The binder covers a mostly helical patch on a Streptococcus acyl carrier protein, where a methionine and its greasy neighbours lie between an aspartate and a glutamate. It is an antibody Fv, with residues numbered sequentially along each chain. All structures here are predicted, and all changes in binding are computed from them, not measured.

Target: MKDIEKYIKKQIYEISSIKISDHDYNKNLQDMGLDSMQFISLIVSLEEKYNFEFEDDMLVFSKMSSVNSIVKNIIKMKDVSR

Starting design: VH: QVQLQESGPGLVKPSETLSLTCTVSGFSLRIYPAHWVRQAPGKGLEWLGVILHNGLTLYNTPFTSRLTISVDTSKNQFSLKLSSVTAADTAVYYCARLDVNEKAHWGQGTLVTVSS VL: EIVLTQSPDFQSVTPKEKVTITCRASQSVSKLLHWYQQKPDQSPKLLIKHASTLQSGIPSRFSGSGSGTDFTLTINSLEAEDAATYYCQQNQSIPLTFGQGTKLEIK

Predicted structure:
């Protein structure tokens, strides 16, 4: 969803000062300079915003390396809660 | 100004639990992740784990069964408990804020000796 | 786990000389590699973040380079106060890991 996307971009900027543009959605966030603690902080902020918890094994870049992959996982988690 | 200070017993007997507290000032544990790192005498630095504001902990693999990190945000303190210690756990223990975007900050370190 | 291997383990160096320390990662850490200085009985001090960004208050004789798996810390004109142990550290992946350290002494 565009709302989820907008929130992720805002949080990445607030946590890391990395600016995400529309052509960055499939880029690897580690290659853009997002470190492991910044990634975990982003995931925690998303859990708080959308009121669910990712499994511990999802707290790694190999599972959610880009904005688009994070969006897909958030949407998937919301569908499971129904 | 950011300050971290370790405190706790300097001597622990084998098989007992090592317990340390880090008292923090100049930043909020509700905002910044907080880390424990140790250094055996004459050896390198070893990351032990981290706690986030929501209570989430991540531990280095060798320590997952023995290590507990906890936080008390009302006291701006976080703690380390390491159970079933041996001589191999003798080290200087550091608490730290490892956010390189705002400089890394380390406590002064405290030596804990495991000896019968 | 990402292993960081530093070279050399130890070096005795004359003041004013150039010193080069290397750090090799067992897998790519991109630019997420940092350098610390630790003097005897002191806490580690961050010198360089993200492979090459010099921290404020650190003398310009220190520089860093590299990306991926191969990284270098350079001290361009060694001073007596630079006698210390130097560690590389990666934060691309949990667990955070450090190199084994490089001890520099002054002749």
């Amino acid at each position: 969803m565009k709302d989820i996307e907008k929130y992720i971009k805002k949080q990445i900027y607030e946590i890391s000062s990395i600016k995400i543009s529309d052509h960055d959605y499939n880029k690897n966030l580690q290659d853009m300079g997002l470190d492991s603690m910044q990634f975990i902080s982003l995931i925690v902020s998303l859990e708080e915003k959308y009121n669910f918890e990712f499994e511990d094994d999802m707290l790694v870049f190999s599972k959610m390396s880009s904005v688009n992959s994070i969006v897909k996982n958030i949407i998937k988690m919301k569908d499971v809660s129904r | 100004q950011v300050q971290l200070q370790e405190s706790g017993p300097g001597l622990v007997k084998p098989s007992e639990t090592l317990s340390l507290t880090c008292t923090v000032s100049g930043f909020s544990l509700r905002i910044y992740p907080a880390h424990w790192v140790r250094q055996a005498p004459g050896k390198g630095l070893e990351w032990l784990g981290v706690i986030l504001h929501n209570g989430l902990t991540l531990y280095n693999t060798p320590f997952t069964s023995r290590l507990t990190i906890s936080v008390d945000t009302s006291k701006n303190q976080f703690s380390l408990k390491l159970s079933s210690v041996t001589a191999a756990d003798t080290a200087v223990y550091y608490c730290a804020r490892l956010d390189v975007n705002e400089k890394a900050h380390w406590g002064q370190g405290t030596l804990v000796t495991v000896s019968s | 786990e990402i292993v960081l291997t530093q070279s050399p383990d130890f070096q005795s160096v004359t003041p004013k000389e150039k010193v080069t320390i290397t750090c090799r990662a067992s897998q790519s850490v991109s630019k997420l590699l940092h350098w610390y200085q630790q003097k005897p009985d002191q806490s580690p001090k961050l010198l360089i973040k993200h492979a090459s960004t010099l921290q404020s208050g650190i003398p310009s004789r220190f520089s860093g380079s590299g990306s991926g798996t191969d990284f270098t810390l350079t001290i361009n004109s060694l001073e007596a106060e630079d006698a210390a142990t130097y560690y590389c550290q990666q934060n691309q992946s949990i667990p955070l890991t450090f190199g084994q350290g490089t001890k520099l002494e002054i002749k």

Binder residues are marked heavy or light; the rest belong to the target. At the start, heavy Pro33, His35, Val50 and Leu52 surround the target's Met37, heavy His53 hydrogen-bonds to Glu48, and light Asn91 holds Asp35 and Ser36. Each step edits the parent, the best design so far.

Problem: Only variants that improve binding fit the budget. Do heavy proline 33 to methionine, heavy leucine 52 to valine and light leucine 32 to tyrosine qualify?

Solution: They don't; predicted binding goes down. Light Tyr32 hydrogen-bonds to the backbone of Gly33 and Leu34, and heavy Met33 reaches Ile40 and Ser41. But heavy positions 50 and 52 let go of Met37, which may outweigh those gains.

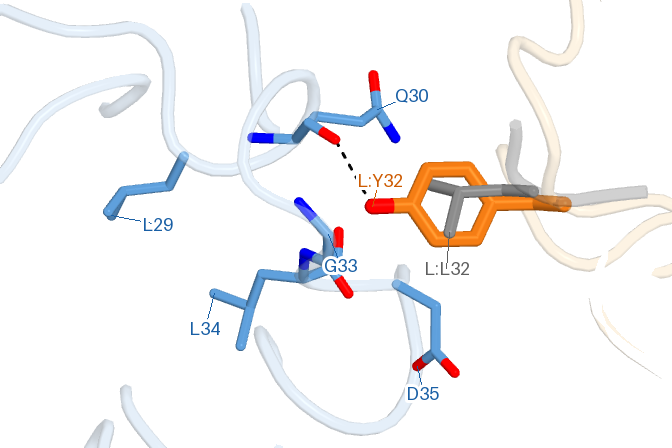
Light leucine 32 to tyrosine near Gly33, Leu34 and Asp35, with the old side chain gray, the new orange and target residues blue. Dashes in these pictures mark polar contacts in a single prediction; some don't hold up in repeat predictions, and the text doesn't count them.

Problem: With heavy proline 33 to valine and light glutamine 92 to threonine, does the variant bind less well than the parent?

Solution: No, about as well in the model, and the parent stays. Light Thr92 adds a backbone hydrogen bond to Gln30, while heavy Val33 only grazes Met37 and heavy Leu52 leaves Ile40. Gain and loss may cancel.

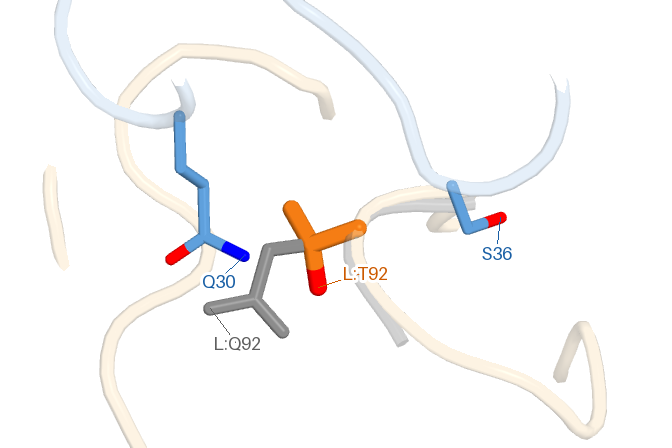
Light glutamine 92 to threonine, with Gln30 and Ser36.

Problem: Are heavy histidine 53 to asparagine, light leucine 32 to histidine and light asparagine 91 to leucine favourable or unfavourable together?

Solution: Strongly unfavourable, by prediction. The variant has no reliable placement, so its contacts are unknown. Leucine's side chain cannot hydrogen-bond to Asp35 as light Asn91 does, which is one plausible cost.

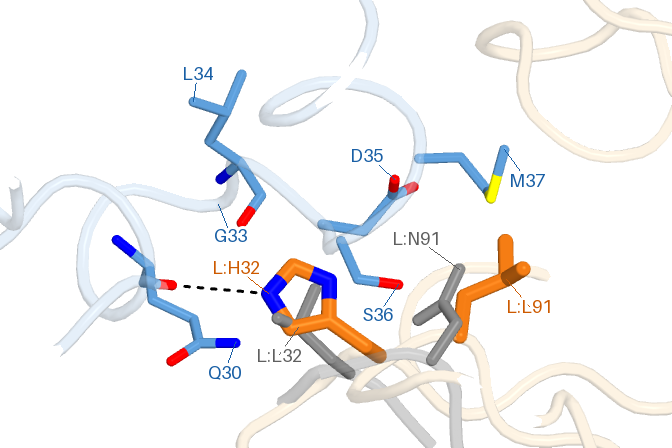
Light leucine 32 to histidine and asparagine 91 to leucine, near Asp35 and Ser36.

Problem: Do heavy asparagine 54 to valine, heavy leucine 58 to tryptophan and light asparagine 91 to lysine earn a place in the budget?

Solution: They don't; computed binding falls. Light Lys91 forms a salt bridge with Asp35, heavy Trp58 covers Met37 and Ile40, and heavy Val54 reaches Glu48. The price may lie elsewhere: heavy His35 loses Met37, heavy Leu52 loses Ile40 and light Gln92 loses Gln30.

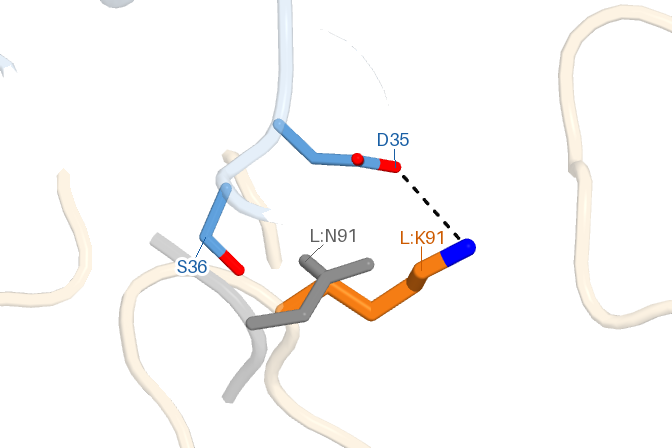
Light asparagine 91 to lysine, beside Asp35 and Ser36.

Problem: Do heavy proline 33 to arginine, heavy asparagine 54 to glutamine and light serine 93 to glycine weaken binding?

Solution: Yes, predicted binding is far weaker, and the bound arrangement is uncertain. In the parent, heavy Pro33 rests on Met37, a nonpolar setting that probably suits a long, charged arginine poorly.

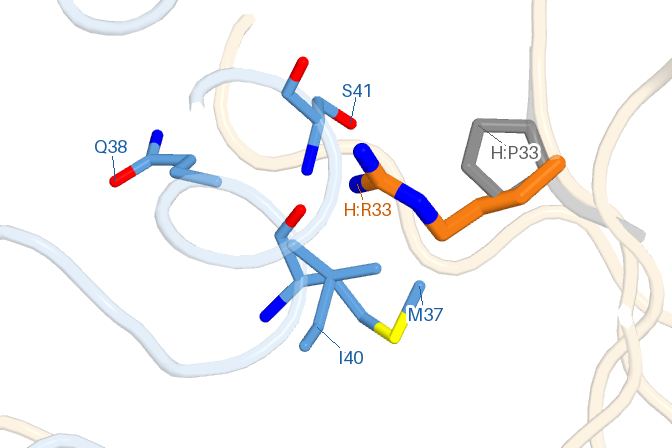
Heavy proline 33 to arginine, laid onto the parent's pose near Met37, Gln38, Ile40 and Ser41.

Problem: Is combining heavy leucine 56 to tyrosine, heavy asparagine 101 to lysine and light leucine 32 to asparagine favourable or unfavourable?

Solution: Very unfavourable in the model, which settles on no clear complex. The edits replace leucines lying against Leu59 and against Gly33 and Asp35, but none can be blamed alone.

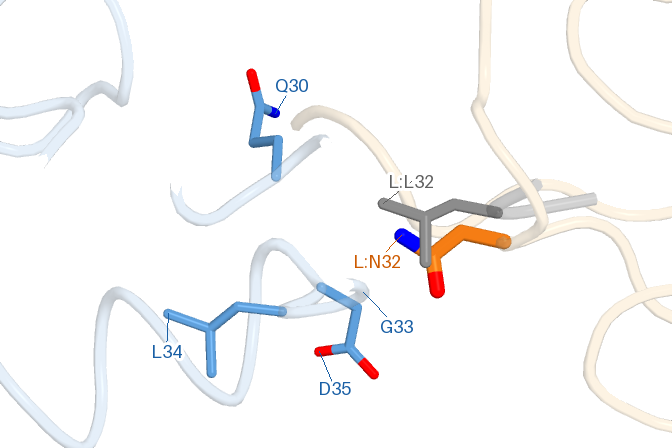
Light leucine 32 to asparagine, near Gly33 and Asp35.

Problem: Do heavy asparagine 54 to glycine, light asparagine 91 to arginine and light isoleucine 94 to serine qualify as an improvement?

Solution: They don't; modelled binding drops. Light Arg91 makes a salt bridge with Asp35, but the smaller heavy Gly54 and light Ser94 give up packing on Val44 and Ser36, and heavy Pro33 slips off Met37. Again, pairing charges seems insufficient to offset lost packing.

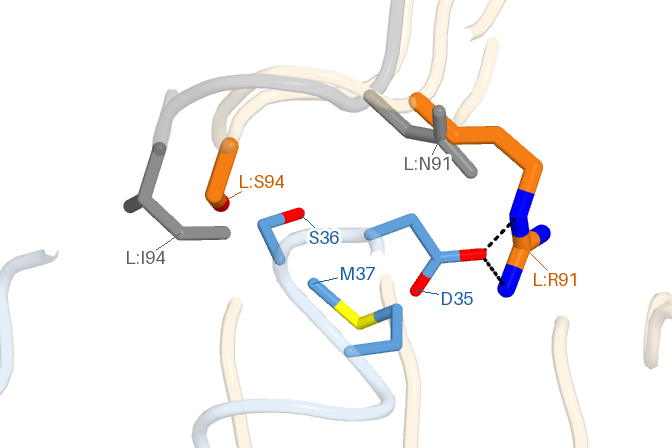
Light asparagine 91 to arginine and isoleucine 94 to serine, with Asp35, Ser36 and Met37.

Problem: Is binding poorer with heavy asparagine 54 to threonine plus light leucine 32 to phenylalanine, asparagine 91 to serine and glutamine 92 to alanine?

Solution: No, it is predicted to be better, and this becomes the parent. Light Phe32 spreads its ring over Gln30 and Leu34 as well as Gly33 and Asp35. Light Ser91 keeps the hydrogen bonds to Asp35 and Ser36, light Ala92 gains a backbone bond to Gln30, and heavy Thr54 extends to Glu48. Broader packing with the polar anchor intact may explain the shared gain.

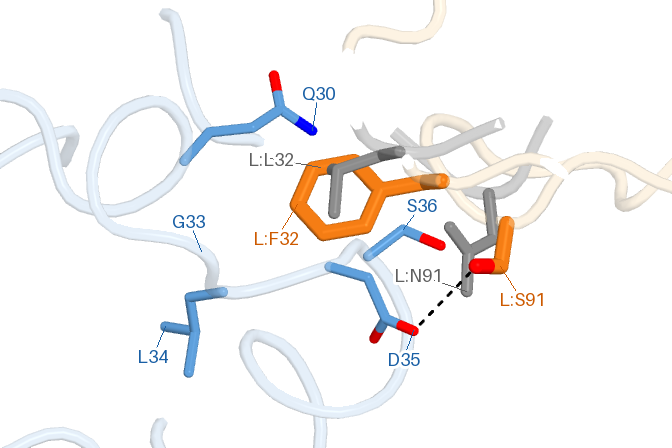
Light leucine 32 to phenylalanine and asparagine 91 to serine, with Gln30 and Gly33 through Ser36.

Problem: Are heavy histidine 53 to phenylalanine and asparagine 101 to glycine, with light phenylalanine 32 to asparagine and serine 91 to arginine, favourable or unfavourable?

Solution: Sharply unfavourable, as computed. Heavy Phe53 cannot hydrogen-bond to Glu48, heavy Gly101 makes no lasting contact, and light Asn32 retains only Asp35 from the ring's footprint. A salt bridge from light Arg91 to Asp35 does not rescue the set.

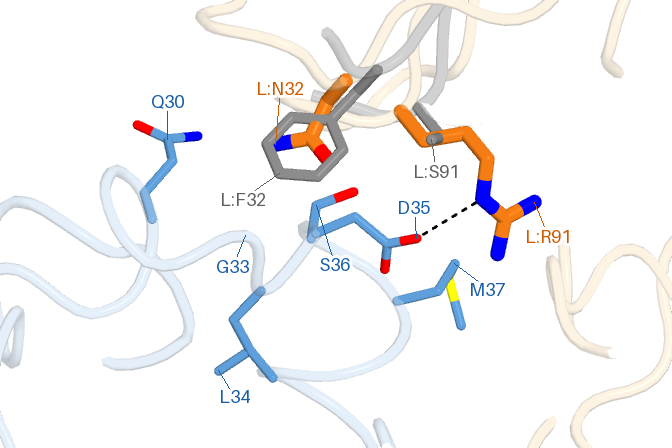
Light serine 91 to arginine and phenylalanine 32 to asparagine, around Asp35 and Met37.

Problem: Do light serine 30 to tyrosine and lysine 31 to serine make the budget?

Solution: They do; predicted binding goes up, and both carry forward. Neither position held the target before. Light Tyr30 now hydrogen-bonds to Gln30 and lies against it and Asp31. Light Ser31 stays out of steady contact, so tyrosine's reach is the likelier cause, though it is not tested alone.

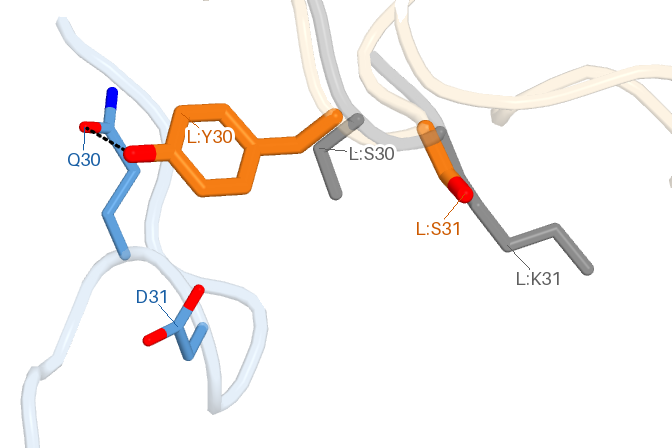
Light serine 30 to tyrosine and lysine 31 to serine, with target Gln30 and Asp31.

Problem: Does the variant with heavy valine 50 to isoleucine and light isoleucine 94 to glutamate bind less well?

Solution: Yes, far less well by prediction, with no trustworthy structure to inspect. Both positions border Met37 in the parent, where extra bulk or a charge may be hard to accommodate.

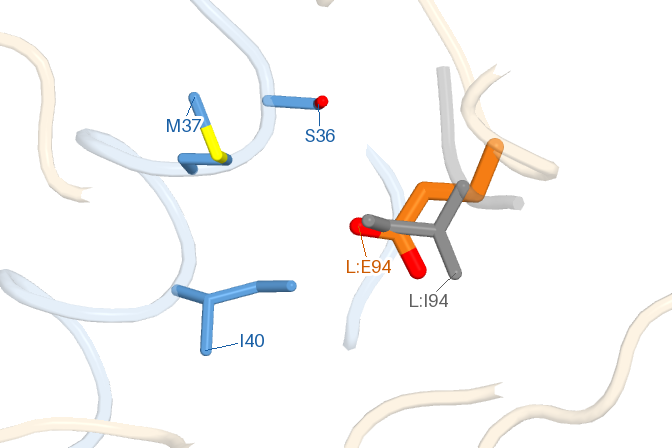
Light isoleucine 94 to glutamate, near Ser36, Met37 and Ile40.

Problem: Are heavy threonine 54 to asparagine and asparagine 101 to serine, with light tyrosine 30 to serine and alanine 92 to glutamine, favourable or unfavourable?

Solution: Highly unfavourable in the calculation. Light Gln92 still hydrogen-bonds to Gln30, but light Ser30 loses Gln30 and Asp31, heavy Asn54 loses Glu48, and heavy Leu58 leaves Ile40. The interface appears to loosen on both chains.

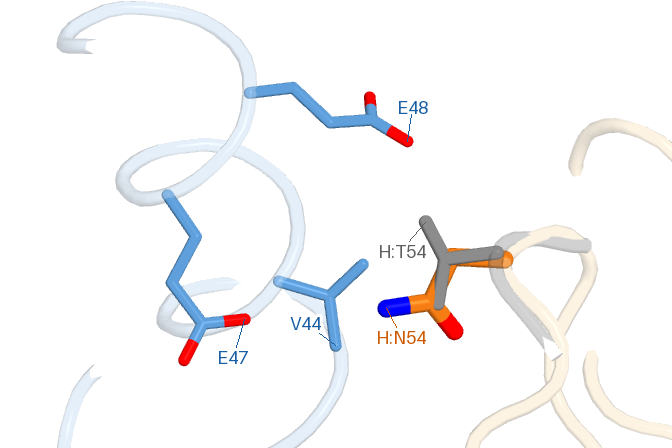
Heavy threonine 54 to asparagine, beside Val44, Glu47 and Glu48.

Problem: Does heavy histidine 53 to proline, with light serine 91 to glutamate, serine 93 to leucine and isoleucine 94 to valine, qualify for the budget?

Solution: It doesn't; expected binding plunges, and no dependable pose emerges. Light Glu91 would plausibly repel Asp35, while proline cannot supply histidine's hydrogen bond to Glu48.

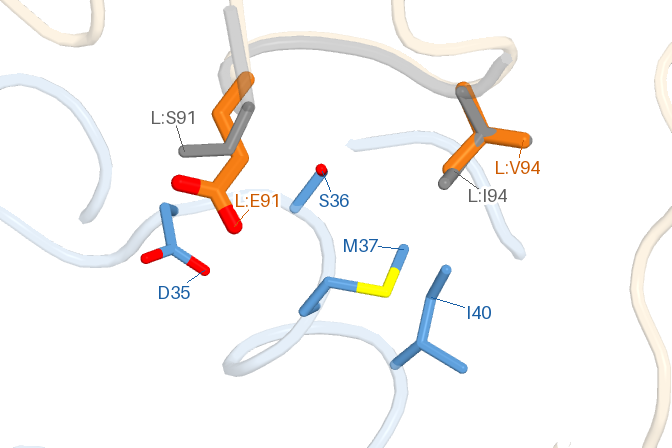
Light serine 91 to glutamate and isoleucine 94 to valine, with Asp35, Ser36 and Met37.

Problem: Do light tyrosine 30 to serine and isoleucine 94 to serine leave binding weaker than the parent's?

Solution: Yes, much weaker in the model. The hold on Gln30 and Asp31 disappears again, supporting a role for light Tyr30. Light Ser94 skims Ser36 and Met37 as isoleucine did, but Met37 trades heavy Pro33 for light Leu96, which may also matter.

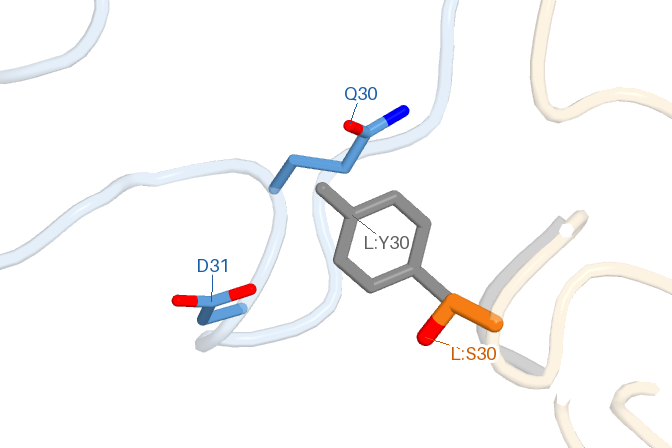
Light tyrosine 30 to serine, with target Gln30 and Asp31.

Problem: Is heavy proline 33 to valine, with light alanine 92 to glutamine and serine 93 to glutamine, favourable or unfavourable?

Solution: Strongly unfavourable, by prediction, and without a credible pose the contacts cannot say why. Heavy Val33 and light Gln92 were each tolerated earlier, so suspicion falls on light Gln93 or the combination.

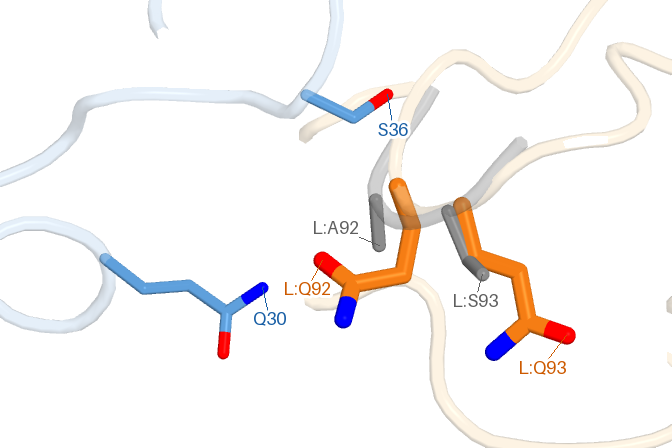
Light alanine 92 to glutamine and serine 93 to glutamine, near Gln30 and Ser36.

Problem: Do heavy valine 100 to threonine, asparagine 101 to lysine and lysine 103 to glutamate merit the budget?

Solution: They do; predicted binding rises, and the edits are kept. Heavy Val100 had no steady contact, whereas the similarly shaped threonine brings a hydroxyl and hydrogen-bonds to Asp35 and Gln38. Heavy position 101 goes from brushing Ile15 and Gln38 to bonding with Glu14's backbone and resting on Ser16. Heavy Glu103 stays disengaged, so the new polar contacts probably explain the gain.

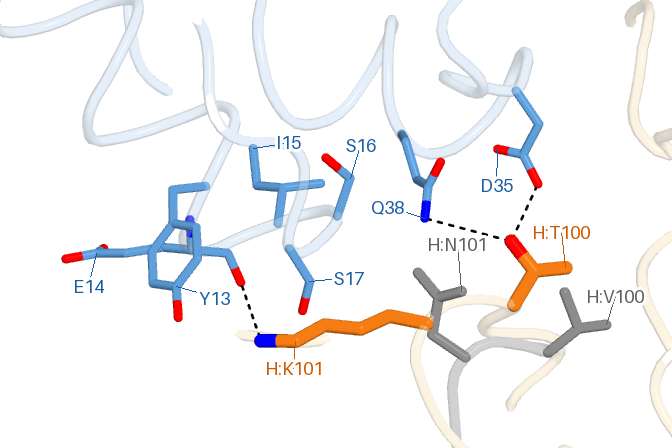
Heavy asparagine 101 to lysine and valine 100 to threonine, with Glu14, Ser16, Asp35 and Gln38.

This last variant is the best overall, with a confidently modelled interface and far better predicted binding than the start. It carries heavy Thr54, Thr100, Lys101 and Glu103, and light Tyr30, Ser31, Phe32, Ser91 and Ala92.

Final design: VH: QVQLQESGPGLVKPSETLSLTCTVSGFSLRIYPAHWVRQAPGKGLEWLGVILHTGLTLYNTPFTSRLTISVDTSKNQFSLKLSSVTAADTAVYYCARLDTKEEAHWGQGTLVTVSS VL: EIVLTQSPDFQSVTPKEKVTITCRASQSVYSFLHWYQQKPDQSPKLLIKHASTLQSGIPSRFSGSGSGTDFTLTINSLEAEDAATYYCQQSASIPLTFGQGTKLEIK

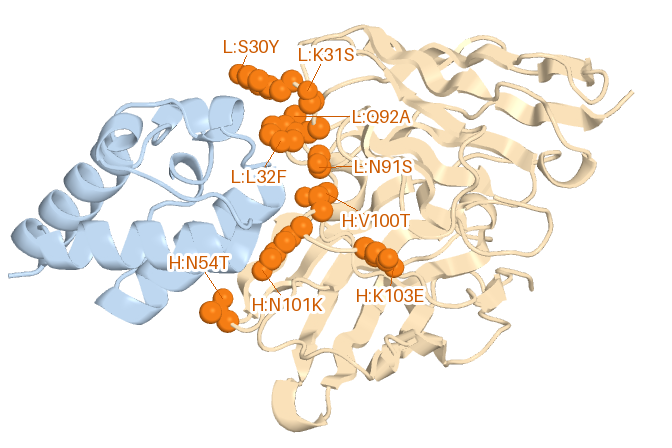
The final complex, target pale blue and binder pale orange, with side chains that differ from the start as orange spheres.

What does this target want? Because edits came in groups, each preference is an inference. The predictions favour preserving the close fit of heavy Pro33, His35 and Val50 and light Ile94 around Met37, with heavy leucines 52, 56 and 58 covering Ile40, Val44 and Leu59. At Glu48, they favour a hydrogen-bonding heavy His53 beside a compact heavy Thr54.

On the polar side, they favour aromatic rings at light 30 and 32 over the stretch from Gln30 to Asp35, and a small residue at light 92. Asp35 appears best served by small, neutral hydrogen-bonding partners at light 91 and heavy 100, while a long heavy Lys101 reaches Glu14's backbone.

The predictions disfavour variants that put a charge or a leucine at light 91, shrink either ring, or place charge beside Met37. Even a new salt bridge looks like a poor trade when the surrounding packing comes loose.